# Mutations in an antibody Fv modelled against a Catenulisporales globin

The starting design was an antibody Fv whose heavy-chain loops rested on a largely helical face of the target, a globin from Catenulisporales.

Target sequence: MSESQNQSQWERVGGEAAIKAVLDRFYEGVLDEPQLAGFFESVAVDDIKPHMAEVLQVVLGGPGARTDIDLAGYLTEAHADLGVSLSDFELTGKVLLDTLEEFSVPDDIVETIEGVLATVQPFVVAA

Starting design: VH: QVQLLESGGGLVQPGGSLRLSCAASGFDLSFYTMSWVRQAPGKGLEWVSGITPIYAKKYYADSVKGRFTISRDNSKNTLYLQMNSLRAEDTAVYYCARRRPDSEDSIYLDYWGQGTLVTVSS VL: QSVLTQPPSASGTPGQRVTISCSGSSSLLGATAVSWYQQLPGTAPKLLIYKNNERPSGVPDRFSGSKSGTSASLAISGLQSEDEADYYCSAFDFSRRAVVFGGGTKLTVL

In silico complex, binder last:
């Protein structure tokens, strides 16, 4: 088997440096969306980026990824009573996927992130 | 190892104010719902307040709502409780505690500090 | 109103098995798992049981928990003098986003 088949998706996307660049661009896109910007009026995006980076490291299998967090519970507690609609979630997902395409992220990694977005939707979207 | 260390307790007159701190070590408190729980002398445990990960949504017991404010400073890994308009019934040992976000139907406080005493007396 | 009810006291002699009950509403114990906390004299509470019947690392297996419907129970087998403490059950009130504690049970080892 080739050595590339043993690399994590985290390493293949370029690790911490690449993910930081993706997240910087992603949150620029989110803040440019009038529908989404209001969620960030009372919290700095720079405080949120480390959390998103940790989630992506877990999702993409990065070395040193946290193993002590139940992502479902963590996301549910974080988004409780925020009033995130399905439309808000779908737009956020679109901005993320557009950002990944802008950075030429490999198709299998984009597909992994799409699958995770579908899985986490019920923990983020208000009931 | 996980440690929580409360400070800032003391004697205060009714109507006064006090700010409690809880220094966390061994984990990043911003990834957990953090709580304050109090215990009046000779009484049971009473949940006071909580703050959620990421967006810092704040929740309060009815007995303290409007008088107490929970907050955190991520750069110092420290949780706070600002207590205003203090009353005699606020006299208690105040604990900070970490909530494990295991799942919605299984909520528990896995680590506690040793507490700081607040006495509200004329 | 969201209330968890415990007996105010319990007692036993070394080596015996003691149980402490906890009851609540269907919206509380029927909806969420119970946890139990031990508070030794002069100390902070510590987690003893979570998810109804799970023990954190370091808690001896002579402590066990159960839940059926709106009732939960903590059992202590092989009672030891150091088990003399206050014991609290707890559950989560989703409507208020609040942790709820029982009134506590003072366990005396005779």
């Amino acid at each position: 088997m080739s050595e590339s088949q043993n690399q994590s998706q985290w390493e293949r996307v370029g690790g911490e440096a690449a993910i930081k660049a993706v997240l910087d661009r992603f949150y620029e896109g989110v803040l440019d969306e009038p529908q989404l910007a209001g969620f960030f009026e009372s919290v700095a995006v720079d405080d949120i980026k480390p959390h998103m980076a940790e989630v992506l490291q877990v999702v993409l299998g990065g070395p040193g990824a946290r193993t002590d967090i139940d992502l479902a519970g963590y996301l549910t507690e974080a988004h409780a009573d925020l009033g995130v609609s399905l439309s808000d979630f779908e737009l956020t997902g679109k901005v993320l996927l557009d950002t990944l395409e802008e950075f030429s992220v490999p198709d299998d990694i984009v597909e992994t992130i799409e699958g995770v977005l579908a899985t986490v939707q019920p923990f983020v979207v208000a009931a | 190892q996980v440690q929580l260390l409360e400070s800032g307790g003391g004697l205060v007159q009714p109507g006064g104010s006090l700010r409690l701190s809880c220094a966390a070590s061994g984990f990043d408190l911003s990834f957990y719902t953090m709580s304050w729980v109090r215990q009046a002398p000779g009484k049971g445990l009473e949940w006071v307040s909580g703050i959620t990960p990421i967006y810092a949504k704040k929740y309060y017991a009815d007995s303290v709502k409007g008088r107490f404010t929970i907050s955190r400073d991520n750069s110092k890994n420290t949780l706070y409780l600002q207590m205003n308009s203090l009353r005699a019934e606020d006299t208690a040992v105040y604990y900070c505690a970490r909530r494990r976000p295991d799942s919605e139907d299984s909520i528990y406080l896995d680590y506690w500090g040793q507490g700081t005493l607040v006495t509200v007396s004329s | 109103q969201s209330v968890l009810t415990q007996p105010p006291s319990a007692s036993g002699t070394p080596g015996q098995r003691v149980t402490i009950s906890c009851s609540g509403s269907s919206s509380l114990l029927g909806a969420t798992a119970v946890s139990w906390y031990q508070q030794l004299p002069g100390t902070a509470p510590k987690l003893l049981i979570y998810k109804n019947n799970e023990r954190p690392s370091g808690v001896p297996d002579r402590f066990s928990g159960s839940k059926s419907g709106t009732s939960a129970s903590l059992a202590i087998s092989g009672l030891q003098s150091e088990d003399e403490a206050d014991y609290y059950c707890s559950a989560f009130d989703f409507s208020r986003r609040a942790v709820v504690f029982g009134g506590g049970t003072k366990l005396t080892v005779l």

Numbering runs sequentially along each chain. Binder residues are labelled heavy or light, and unlabelled residues belong to the target. CDR-H1 lay against H51, E54 and the loop carrying R66 and D68. CDR-H2 covered I48, Y74, A78 and L82, while CDR-H3 reached D68, G73 and E77. All structures and effects described here were computed, and none was confirmed by experiment.

## Round 1: heavy Y55L

Heavy Y55, in CDR-H2, lay against I48, A78, H79 and L82. With leucine there, the modelled interface deteriorated sharply relative to the start. The variant could not be placed reliably, perhaps because leucine lacks the reach and flat ring needed to cover this patch.

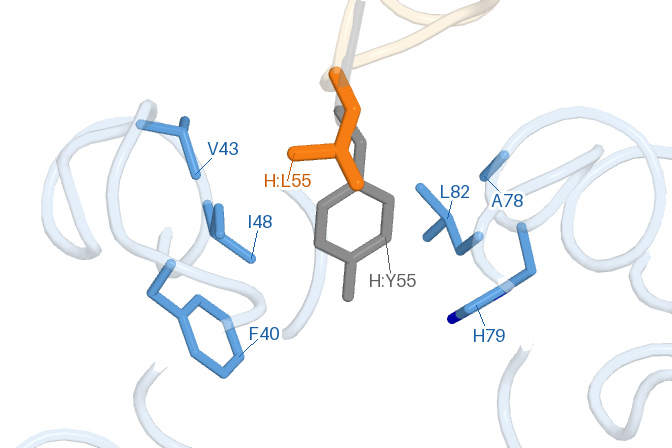
Heavy Y55L near target F40, V43, I48, A78, H79 and L82, with the old side chain gray, the new one orange and target residues blue. Each close-up shows one of several predicted models, with close polar atoms joined by dashes; some don't hold up in repeat predictions, and the text doesn't count them.

## Round 2: heavy K57H/R99W

Heavy K57, in CDR-H2, grazed A80 and D81, and heavy R99, in CDR-H3, formed a salt bridge with E77. The pair of mutations was predicted to be strongly deleterious, and no dependable binding mode emerged. Losing positive charge beside acidic residues is a plausible cause, though neither mutation was tested alone.

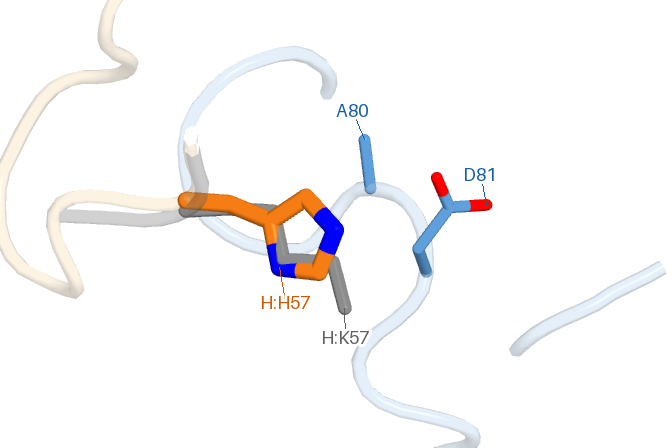
Heavy K57H with target A80 and D81.

## Round 3: heavy S30H

The small CDR-H1 residue heavy S30 hydrogen-bonded to H51. Predicted binding was weaker with histidine. Its position on the target was uncertain, but a bulky ring may fit poorly so close to H51.

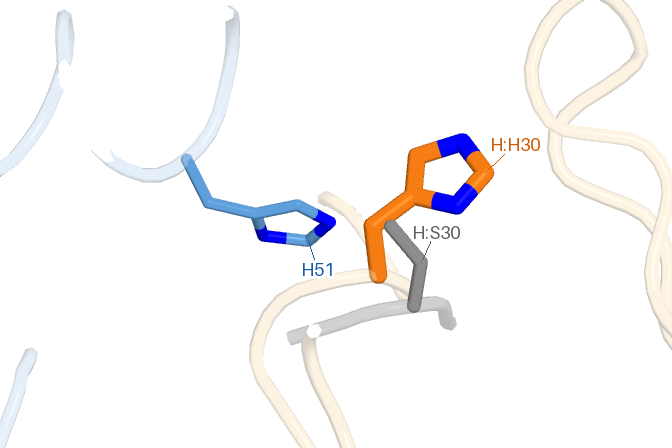
Heavy S30H with target H51.

## Round 4: heavy Y32R

Heavy Y32, in CDR-H1, made hydrogen bonds to R66 and D68. Arginine was expected to reduce affinity greatly and gave no trustworthy complex. Although it could in principle pair with D68, it would also bring positive charge near R66 and remove an aromatic ring.

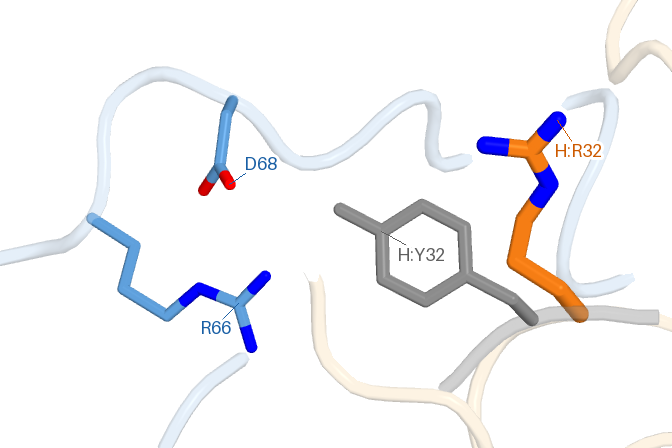
Heavy Y32R with target R66 and D68.

## Round 5: heavy P101V

In CDR-H3, heavy P101 sat against G73 and E77. The modelled interface improved with valine, and this variant became the running best. Heavy V101 touched T76 and E77, suggesting that a branched side chain or a freer backbone suited this helix. Elsewhere, heavy Y32 gained a hydrogen bond to the D68 backbone as heavy R100 lost one, and heavy Y55 drew away from I48 and H79.

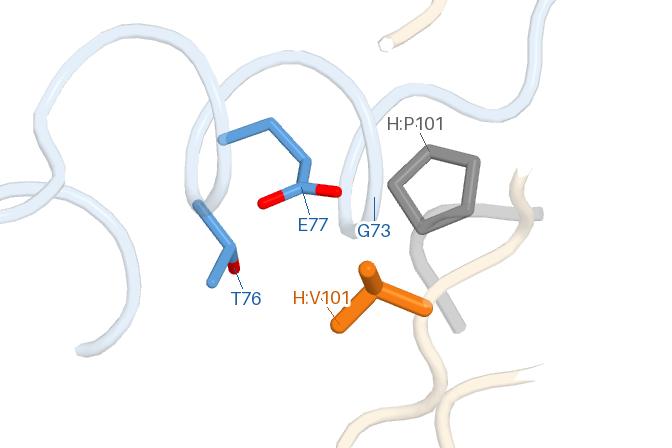
Heavy P101V with target G73, T76 and E77, the old binder laid onto the new pose.

## Round 6: heavy I54L

Heavy I54, in CDR-H2, contacted I48, H51, Y74 and A78. The switch to leucine was predicted to be neutral and was not kept. Leucine retained only I48 and A78, while heavy Y32 picked up D70. Preserving hydrophobic bulk may have mattered more than exact branching.

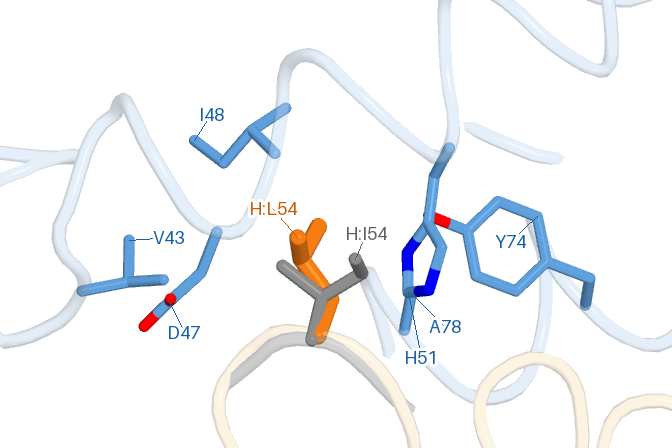
Heavy I54L among target V43, D47, I48, H51, Y74 and A78.

## Round 7: light R97H

Light R97, in CDR-L3, only brushed E77, A80 and D81. Histidine gave weaker predicted binding than the running best. It hydrogen-bonded to D81, but heavy Y55 rearranged, heavy I54 lost H51 and heavy V101 lost T76. These shifts, or the removal of positive charge near an acidic patch, may have outweighed the new bond.

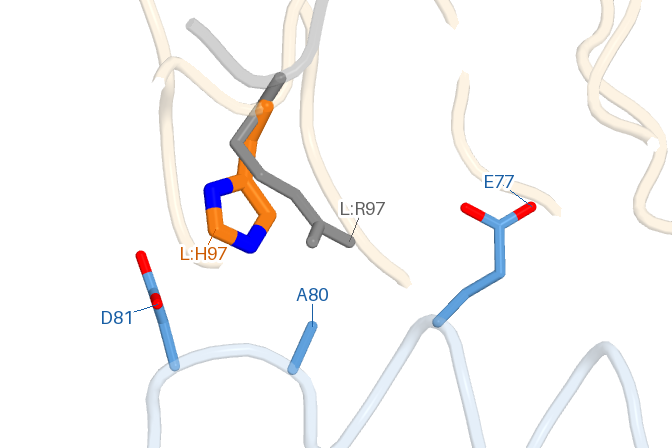
Light R97H with target E77, A80 and D81.

## Round 8: heavy F31L/T52I

Heavy F31, in CDR-H1, nestled among H51, E54, I69 and Y74, whereas heavy T52, in CDR-H2, had only marginal contact with E77. Together the mutations were expected to reduce affinity substantially. The model found no convincing arrangement, and either the missing ring or the added hydrophobic bulk near E77 could have been responsible.

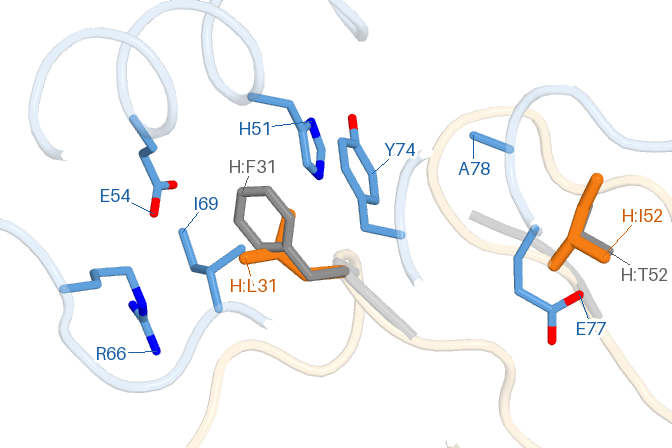
Heavy F31L/T52I with target H51, E54, R66, I69, Y74, E77 and A78, the variant laid onto the earlier design's pose.

## Round 9: heavy F31W

Tryptophan alone replaced heavy F31, the ring lying against H51, E54, I69 and Y74. The mutation was predicted to be beneficial and joined heavy P101V in the running best. The indole kept those neighbours and reached V55 and R66, probably filling the site more completely. The backbone of heavy S30 also gained a hydrogen bond to H51, although heavy Y32 lost its bond to the D68 backbone.

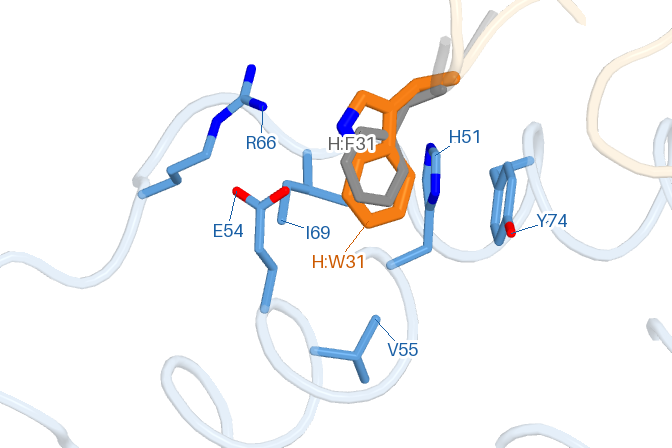
Heavy F31W among target H51, E54, V55, R66, I69 and Y74.

## Round 10: heavy T33S

Heavy T33, in CDR-H1, touched and hydrogen-bonded to E77. Serine left predicted binding essentially unchanged, so threonine stayed. Both interactions survived, suggesting that the hydroxyl mattered and the methyl group contributed little.

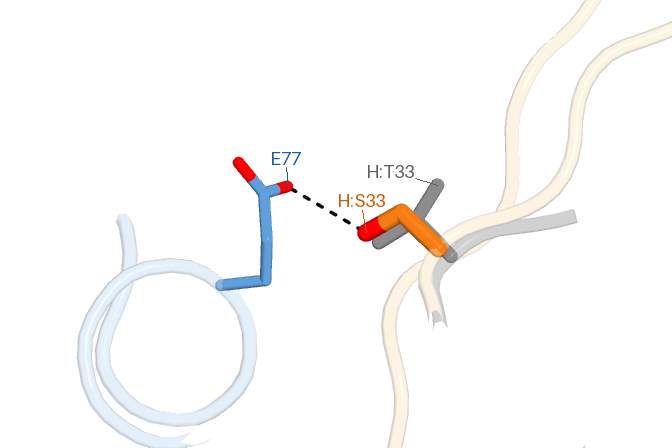
Heavy T33S with target E77.

## Round 11: heavy W31F/Y55F

Heavy W31 spanned H51, E54, V55, R66, I69 and Y74. Heavy Y55 by now lay against V43 and L82 and hydrogen-bonded to the F39 backbone. With phenylalanine at both positions, the modelled interface deteriorated markedly.

Heavy F31 no longer reached V55 or R66, and heavy F55 kept its packing but lost the hydrogen bond. A salt bridge between light R97 and E77 also disappeared. Reversing round 9 probably explained part of the decline, and the missing tyrosine hydroxyl may have added to it.

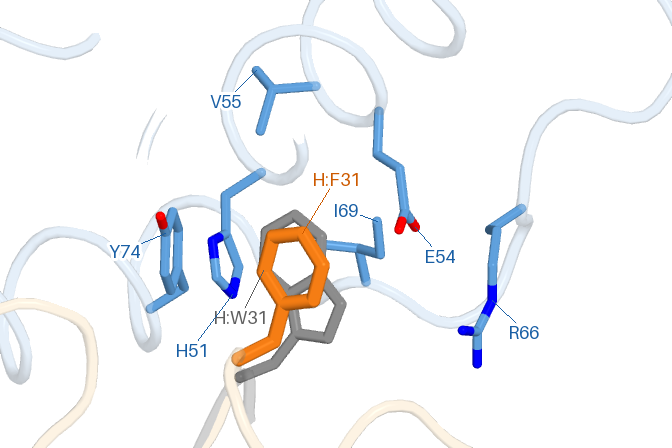
Heavy W31F with target H51, E54, V55, R66, I69 and Y74.

## Round 12: heavy S30G/I107Y

Heavy S30 bonded to H51 through its side chain and backbone, while heavy I107, in CDR-H3, had no consistent target contact. The combination was expected to enhance affinity and became the running best.

Heavy Y107 settled against E77, and heavy G30 merely skimmed H51 and Y74, with heavy D28 now hydrogen-bonding to H51. Heavy Y55 exchanged its F39 bond for contact with F40 and A78. The added ring, the extra room near H51 or both may have helped.

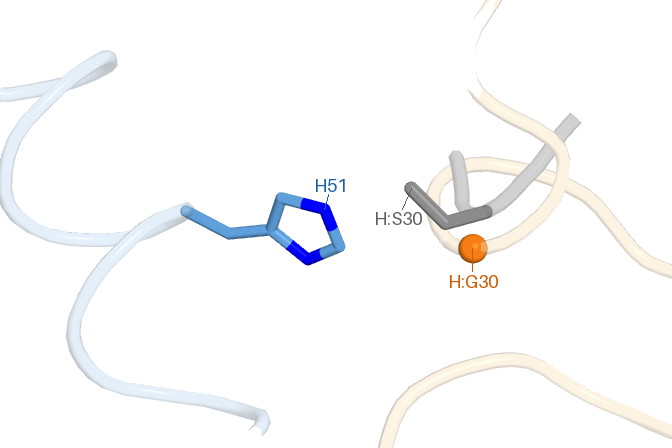
Heavy S30G with target H51.

## Round 13: heavy G30D/P53K

Heavy G30 had little contact with H51 and Y74, whereas heavy P53, in CDR-H2, fitted against Y74, E77 and A78. Predicted binding was far weaker after the double mutation, with no credible placement on the target. Both changes put larger, charged groups into apparently tight spaces, but their effects could not be separated.

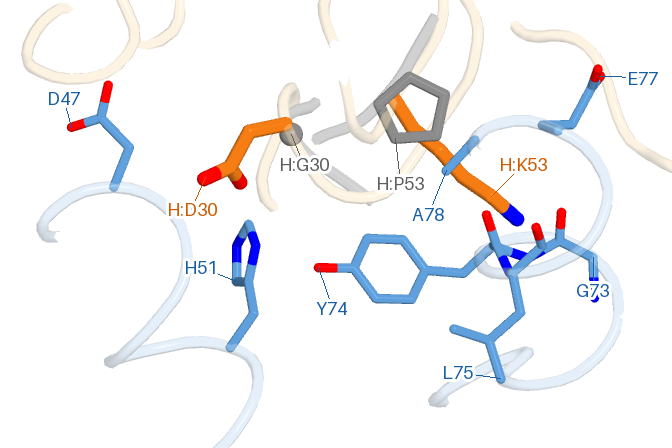
Heavy G30D/P53K with target D47, H51, G73, Y74, L75, E77 and A78, the variant laid onto the earlier design's pose.

## Round 14: heavy P53R

Heavy P53, resting on Y74, E77 and A78, was changed to arginine alone. This was predicted to be highly deleterious, and the complex could not be modelled reliably. Despite the nearby E77 carboxylate, the site probably lacked room for a long basic side chain, and proline may also have shaped the loop.

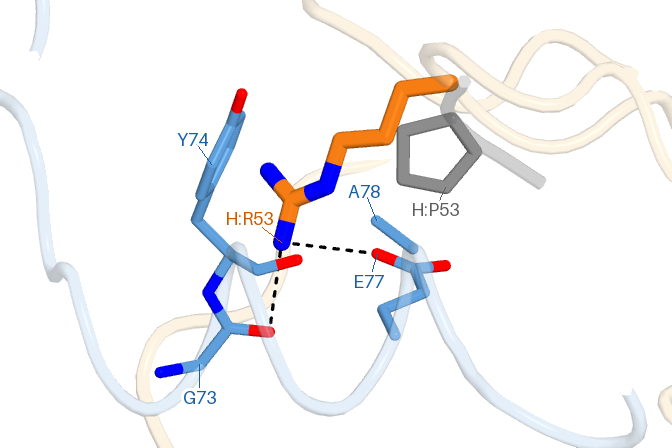
Heavy P53R with target G73, Y74, E77 and A78.

## Round 15: heavy W31Y

In the running best, heavy W31 contacted H51, E54, V55, I69 and Y74. Tyrosine was expected to have little effect on affinity and was not adopted. It gave up V55 but hydrogen-bonded to E54 and the H51 backbone, so polar interactions may have compensated for the smaller ring.

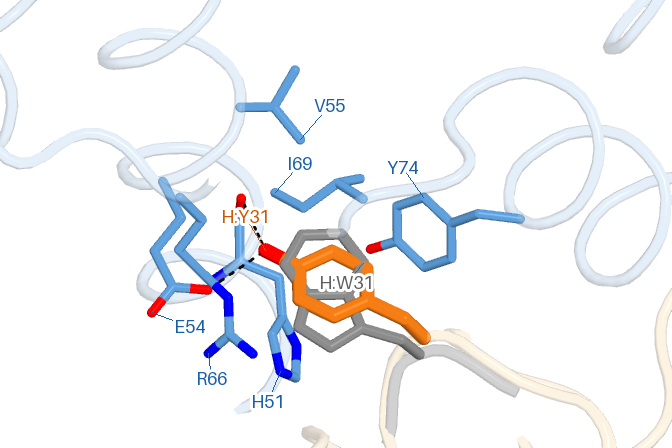
Heavy W31Y among target H51, E54, V55, R66, I69 and Y74.

## The resulting design and the target's preferences

The best design overall came from round 12 and carried heavy S30G/F31W/P101V/I107Y. Its interface was modelled with confidence, and its predicted binding was much stronger than that of the start.

Final design: VH: QVQLLESGGGLVQPGGSLRLSCAASGFDLGWYTMSWVRQAPGKGLEWVSGITPIYAKKYYADSVKGRFTISRDNSKNTLYLQMNSLRAEDTAVYYCARRRVDSEDSYYLDYWGQGTLVTVSS VL: QSVLTQPPSASGTPGQRVTISCSGSSSLLGATAVSWYQQLPGTAPKLLIYKNNERPSGVPDRFSGSKSGTSASLAISGLQSEDEADYYCSAFDFSRRAVVFGGGTKLTVL

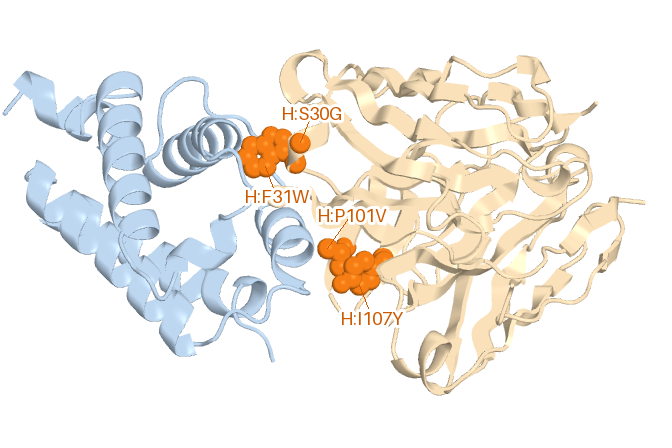
The whole final complex, with the target pale blue, the binder pale orange and side chains that differ from the start as orange spheres.

The predictions favored a large aromatic, tryptophan or tyrosine, at heavy 31 against H51, E54, I69 and Y74. In CDR-H2 they favored compact proline at heavy 53, isoleucine or leucine at heavy 54, and tyrosine at heavy 55, whose ring covered the patch around F40, V43 and L82 and which hydrogen-bonded to H79.

E77 was the polar centre of the site. It took a hydroxyl from threonine or serine at heavy 33 and a salt bridge from heavy R99, with heavy V101 and Y107 alongside. Heavy R100 paired with D70, while heavy K57, heavy Y59 and light R97 met D81. Valine was preferred to proline at heavy 101, whereas heavy G30 and Y107 were supported only as a pair.

The models argued against bulk at heavy 30, long basic residues at heavy 53, arginine at heavy 32 and replacing tyrosine at heavy 55. They also favored keeping the existing positive charges that faced E77 and D81.